Antibody Fv design against a protein from plasmid pRGI00460

The target was a protein, or possibly one domain of a protein, encoded by plasmid pRGI00460 from an uncultured bacterium. Its site combined strands and loops with part of a helix.

Target sequence: MDVVIRDAKTIEEFKNRRADMEQRATHYYETHRAACEDWRDGEPSRALYSWDGSFIVEYTSGRWWHYRDTSSGVEWY

Starting Fv: VH: QVQLVQSGAEVKKPGSSVKVSCKASGGSFSEYVIGWVRQAPGQGLEWMGVIDILLDKADYPQRFQGRVTITADESTATAYMELRSLRSDDTAVYYCARIVILLLTRRYFAYWGQGTLVTVSS VL: DIQMTQSPSSLSASVGDRVTITCRASDMIDSFVNWYQHKPGEAPKLLIYSASSLHTGVPSRFSGSGSGTDFTLTINNLQPEDFATYYCQQNFNRFISFGGGTKVEIK

Computed backbone of the complex, before any changes:
Amino acid sequence: MDVVIRDAKTIEEFKNRRADMEQRATHYYETHRAACEDWRDGEPSRALYSWDGSFIVEYTSGRWWHYRDTSSGVEWY
Amino acid sequence: QVQLVQSGAEVKKPGSSVKVSCKASGGSFSEYVIGWVRQAPGQGLEWMGVIDILLDKADYPQRFQGRVTITADESTATAYMELRSLRSDDTAVYYCARIVILLLTRRYFAYWGQGTLVTVSS
Amino acid sequence: DIQMTQSPSSLSASVGDRVTITCRASDMIDSFVNWYQHKPGEAPKLLIYSASSLHTGVPSRFSGSGSGTDFTLTINNLQPEDFATYYCQQNFNRFISFGGGTKVEIK
């Protein structure tokens, strides 16, 4: 899985952000897939933060989803 | 160091359109998110829309939907904002700015162009 | 859409004063608030992100606070170069909006 990291000033900052984003992408993937009877998107291939305050996970299918934490759980669209 | 240089001032008639350019230098333009913000005389800052260049996706507030088109040309590292059907109350300084996205809570307009004055008068 | 109500619309203060500018969001936006300074003839400048975090290169006399719906920008030891208009901006979702601005005049 690739992550898009912008404006990291140090190698340590880059590595920390990559780890955090990979964990977030895995969490969203597992949560979303668990809510689907017939998951067809495969596995996470790319992840990035969006300007609109969502987190984007692109899948091996070529499909990508926006994810957001809410008080009632994870949303996707 | 990212720099954004905008096209020069324009004087336009009502009913026409304007296309303001925003040329980026320094960095990886294909990964940029460019927002557009304007300020009319005596008024505050007003968000006009955005383009995520990596995703090739633009988005606009409802009040500008249908009147604004935001595009980017990766070969020239230039973003564009076109405002159509100009009215006198579109007279404003128009800014492009790069949105820096570091974390969910750490997102902001960081690198601004110098501004482009567009005057709409008969 | 989330509206940001900023107050006061203007104020006058002396060099050395402490000034406080407020923004209220029409909905819960956690800490998704940025603050900008805008001087005539210049582009806006980021001061504060995430309600309270100081942007690089910004003097420490600037500070931000708040969460939820009520946010403040505080300028301690006001300087002549702080004459400007200040804007809050929410980025909670895709409906970005700015407050109406607060013009700070040095007296």

Antibody residues are marked HC (heavy chain) or LC (light chain), and unmarked residues belong to the target. Numbering runs sequentially along each chain and follows no antibody scheme. All structures and binding outcomes here were computed, and none was measured.

The site took in the target's Arg6, Asp7, Arg17 and the stretch around Tyr49 and Trp51. Each step was made on the parent sequence, meaning the best design up to that point, and compared with it.

Step 1. HC V100N and L102N placed amides in CDR-H3, where HC Val100 had grazed Asp7 and HC Leu102 had rested against Asp7 and Arg17. The predicted effect was negative, and the parent sequence was kept. The complex could not be modelled reliably, so the new contacts were unknown. Loss of nonpolar surface may have mattered, but the two substitutions could not be separated.

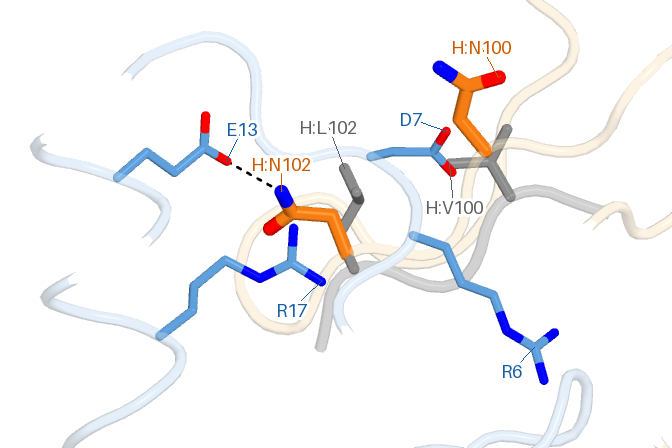
HC V100N and L102N near Asp7 and Arg17, with old side chains in gray, new ones in orange and target residues in blue. Dashes in these pictures mark polar contacts in a single prediction; the description keeps to bonds found in a majority of the models.

Step 2. HC I101T and L104F changed two more CDR-H3 residues. HC Ile101 had lain against Tyr49, Ser50 and Trp51, and HC Leu104 against Tyr49, Gly53 and Ser54. The variant was predicted to bind more weakly and was dropped. No dependable binding arrangement emerged. Threonine offers less hydrophobic surface and phenylalanine needs more room, so either might have disturbed the fit.

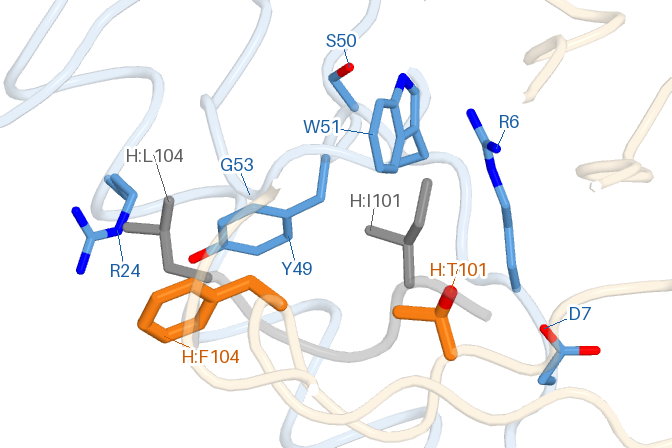
HC I101T and L104F beside Tyr49, Ser50, Trp51 and Gly53.

Step 3. HC L102H alone replaced the leucine touching Asp7 and Arg17. Its predicted effect was negative, and it was not kept. The antibody's placement was again uncertain. This single change suggested that a rigid, polar ring suited the position less well than leucine.

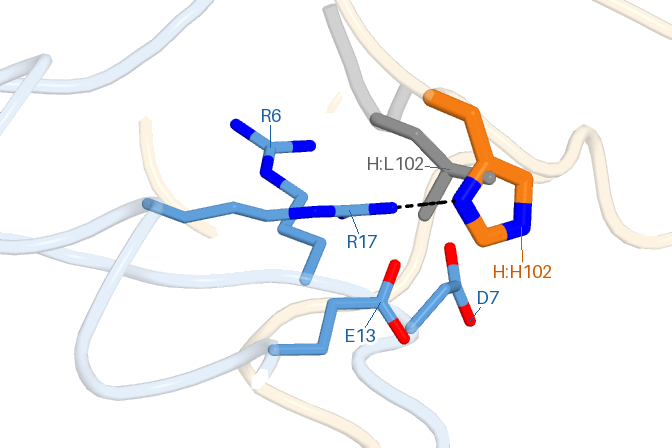
HC L102H with Asp7 and Arg17 nearby.

Step 4. HC I101T was paired with L104D, altering the two aliphatic residues that had flanked Tyr49. Weaker binding was predicted, leaving the parent sequence in place. There was no trustworthy model to inspect. Threonine was common to this step and step 2, making it a suspect, but both replacements for HC Leu104 could also have been harmful.

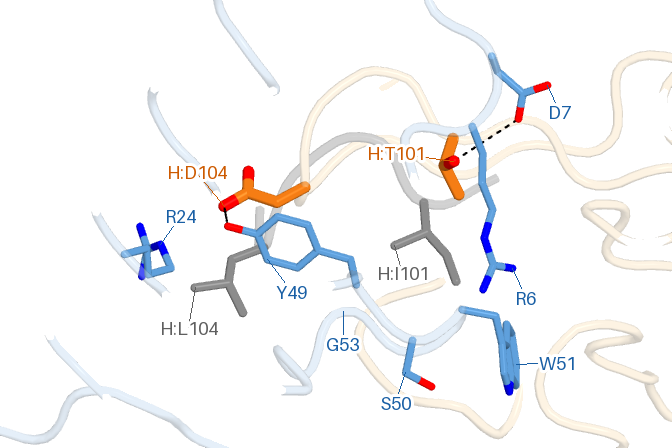
HC I101T and L104D around Tyr49, Trp51 and Gly53.

Step 5. HC R98K exchanged one positive side chain for another at the base of CDR-H3, where arginine had formed a salt bridge with Asp7. The variant was predicted to bind more tightly and became the parent sequence. Lysine kept the bridge. HC Asp52 gained a salt bridge with Arg6 and the HC Ile101 backbone hydrogen-bonded to Asp7, while HC Arg107 lost touch with Gly53. The smaller charged group may have let the loops settle more closely around Arg6 and Asp7.

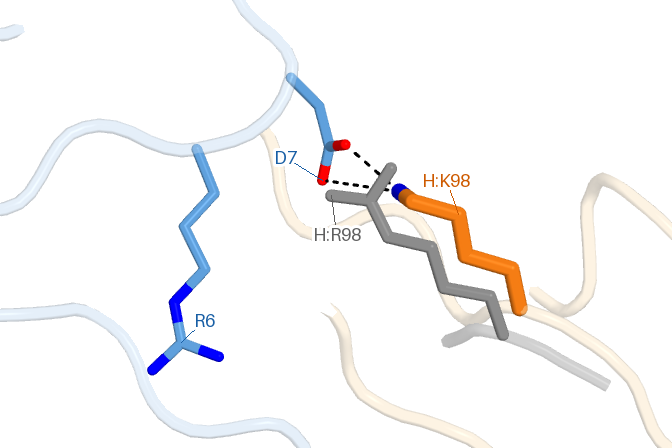
HC R98K next to Arg6 and Asp7.

Step 6. HC L103D and R107K were made together in CDR-H3. HC Leu103 had touched Arg17 and Tyr49, while HC Arg107 had leaned on Trp51 and hydrogen-bonded to its backbone. The predicted effect was about neutral, so the parent sequence stayed. Lysine preserved those Trp51 interactions, and aspartate retained only Tyr49. LC Arg94 reached Asp52, but contacts with Asp7, Gly53 and Arg68 were lost elsewhere. Gains and losses may have cancelled.

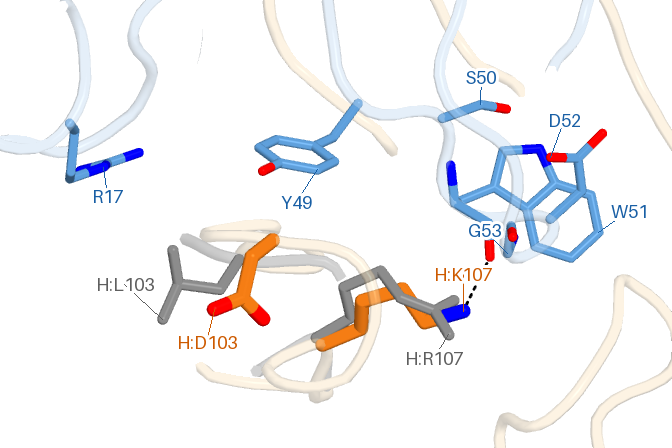
HC L103D and R107K among Arg17, Tyr49, Trp51 and Asp52.

Step 7. HC V33A shrank a CDR-H1 residue that had pressed against Trp51, and HC I99W enlarged a CDR-H3 residue that had only brushed Asp7 and Trp51. The predicted effect was positive, and both were carried forward. The new tryptophan lay against Trp51 and hydrogen-bonded to its backbone, while alanine made only slight contact. HC Asp52 also bonded to that backbone and HC Glu31 engaged Arg6, although HC Ile101 and Leu103 left Tyr49 and HC Arg107 stopped leaning on Trp51. Alanine plausibly made room for the indole, but this step could not divide the credit.

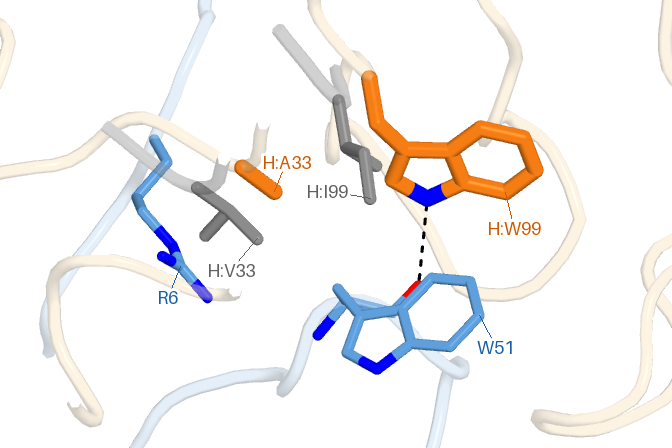
HC V33A and I99W near Arg6 and Trp51.

Step 8. HC R106L replaced a CDR-H3 arginine that had formed a salt bridge with Glu13 on the helix. This design was predicted to bind more weakly and was set aside. Leucine found no lasting contact with the target, so the lost charge pair was the likely cause.

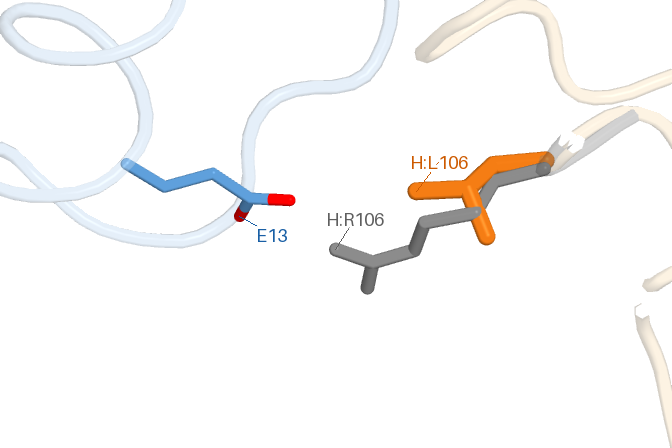
HC R106L shown with Glu13.

Step 9. LC R94K altered a CDR-L3 residue lying against Trp51 and Asp52. Predicted binding was essentially unchanged, and the parent sequence was retained. Lysine made the same contacts, though HC Leu55 lost Trp64. Either long, positive side chain appeared to serve here.

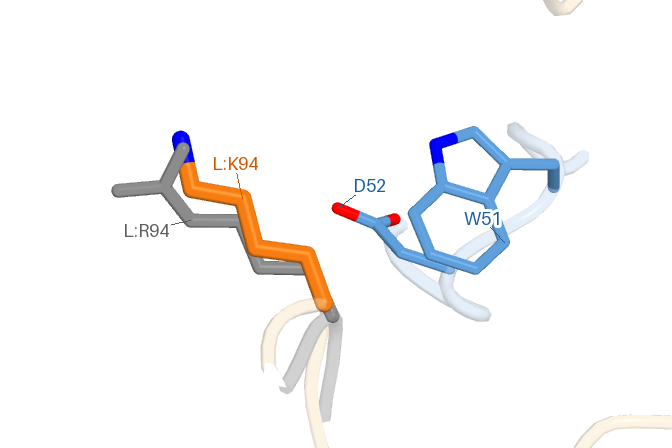
LC R94K beside Trp51 and Asp52.

Step 10. HC W99Y swapped the aromatic ring that had touched Trp51 and hydrogen-bonded to its backbone. The predicted effect was negative, so tryptophan stayed. Tyrosine still met Trp51 but lacked the bond. The indole's NH and broader surface probably supplied something that a phenol could not.

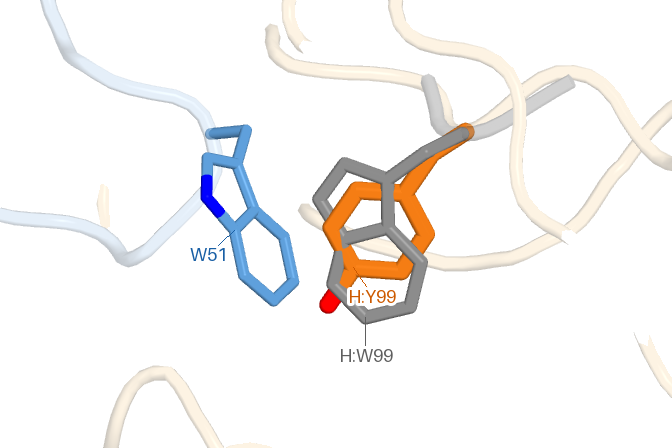
HC W99Y alongside Trp51.

Step 11. HC W99F was combined with L102Q. HC Trp99 had contacted Trp51 as above, while HC Leu102 had touched Asp7 and bonded to Arg17 through its own backbone. The pair was predicted to bind more weakly and was discarded. Phenylalanine kept contact with Trp51 without the hydrogen bond. Glutamine preserved leucine's interactions and added a bond to the Asp7 backbone. Step 10 pointed to the loss of tryptophan as a likely cause, leaving glutamine's own effect unresolved.

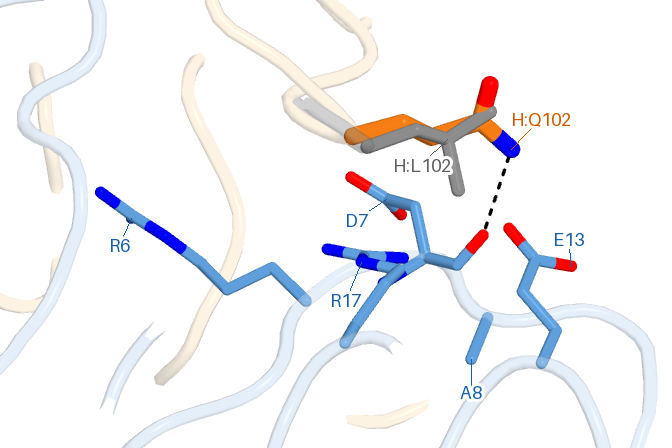
HC L102Q near Asp7 and Arg17.

Step 12. HC L103D was made alone, at a leucine that by then touched only Arg17. Tighter binding was predicted, and this became the parent sequence. Aspartate lay against Tyr49, HC Glu31 lost its close fit against Arg6, and HC Arg106 came near the like-charged Arg17. These contacts did not explain the gain, though a negative charge may have eased repulsion between the arginines. The contrast with step 6 could have reflected either R107K or the different parent sequence.

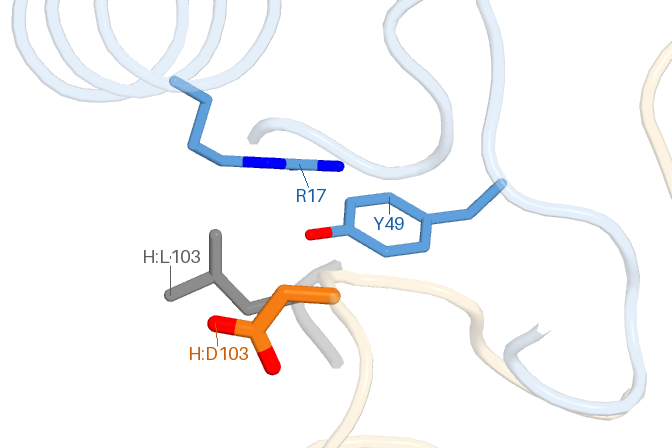
HC L103D with Arg17 and Tyr49.

Step 13. HC A33F and L54N changed CDR-H1 and CDR-H2. HC Ala33 had scarcely reached Trp51, and HC Leu54 had rested on Arg6 and Leu48. The predicted effect was strongly negative, and neither was kept. Phenylalanine contacted Arg6, Ser50 and Trp51, asparagine hydrogen-bonded to Arg46, and HC Ile101 regained Tyr49. However, HC Asp52 lost its salt bridge with Arg6 and its hold on Trp51. The bulky ring may have displaced it, though removing leucine could also have contributed.

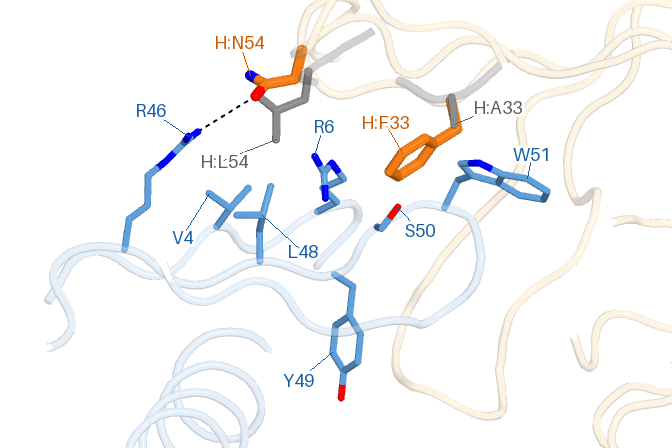
HC A33F and L54N amid Arg6, Arg46, Leu48, Ser50 and Trp51.

Step 14. HC D59L replaced a CDR-H2 aspartate that had both touched and hydrogen-bonded to Trp51. The variant was predicted to bind more weakly and was not adopted. Leucine kept the contact but could not form the bond, and HC Ile101's return to Tyr49 apparently did not compensate. Trp51 seemed to favor a polar partner on this side.

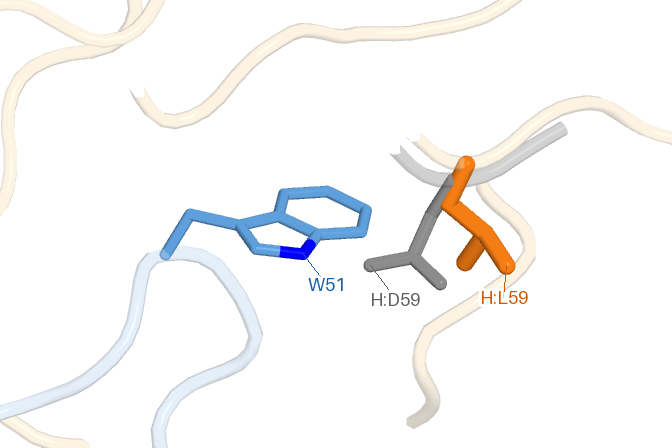
HC D59L next to Trp51.

Step 15. HC W99I and L102M restored isoleucine in place of the tryptophan bonded to Trp51 and exchanged the leucine touching Asp7 and Arg17. The predicted effect was negative, and the parent sequence stood. Isoleucine only skimmed Asp7 and Trp51, and methionine kept Arg17 but lost Asp7. HC Asp52 lost its bond to the Trp51 backbone, and neighboring contacts shifted toward Val4 and Tyr49. Poorer enclosure of Trp51 was a likely reason, although methionine's share was unknown.

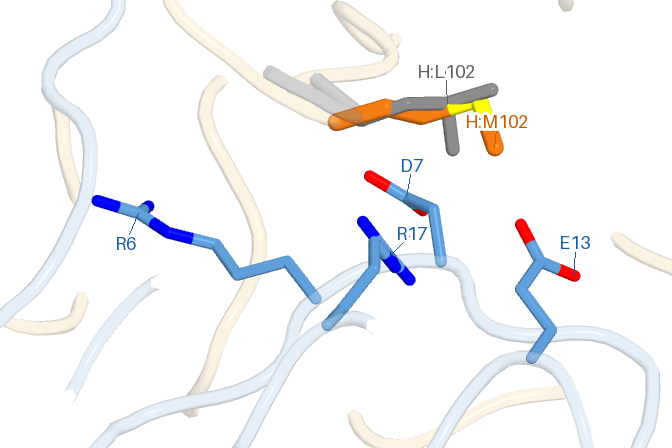
HC L102M near Asp7 and Arg17.

The best design came from step 12 and carried HC V33A, R98K, I99W and L103D. It was predicted to bind far more tightly than the starting Fv, and its interface was modelled with confidence.

Final Fv: VH: QVQLVQSGAEVKKPGSSVKVSCKASGGSFSEYAIGWVRQAPGQGLEWMGVIDILLDKADYPQRFQGRVTITADESTATAYMELRSLRSDDTAVYYCAKWVILDLTRRYFAYWGQGTLVTVSS VL: DIQMTQSPSSLSASVGDRVTITCRASDMIDSFVNWYQHKPGEAPKLLIYSASSLHTGVPSRFSGSGSGTDFTLTINNLQPEDFATYYCQQNFNRFISFGGGTKVEIK

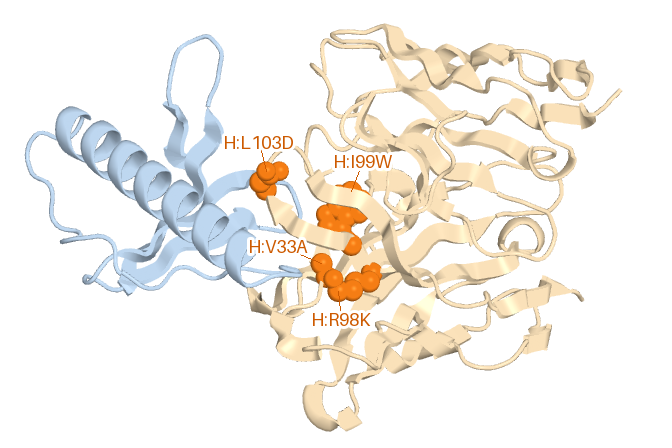
The whole final complex, with the target in pale blue, the binder in pale orange and side chains that differ from the start as orange spheres.

The predictions favored enclosing Trp51 with both nonpolar surface and hydrogen bonds. HC Trp99, Asp52 and Asp59 supplied both, supported by HC Trp47, Val50 and Ile101 and LC Ile96, while HC Arg107 bonded to the nearby target backbone. They also favored complementary charges, with HC Lys98 facing Asp7 and HC Asp52 facing Arg6. Aspartate was preferred to leucine at HC 103 and arginine to leucine at HC 106, although the Glu13 salt bridge was not evident in the final model. LC 94 accepted arginine or lysine.

The predictions argued against smaller rings at HC 99, histidine at HC 102 and leucine at HC 59. Less certainly, since the evidence came from paired substitutions, they favored keeping HC 33 small and retaining aliphatic residues at HC 54, 100, 101 and 104. Extra contacts that came at the expense of the hydrogen bonds around Trp51 were best avoided.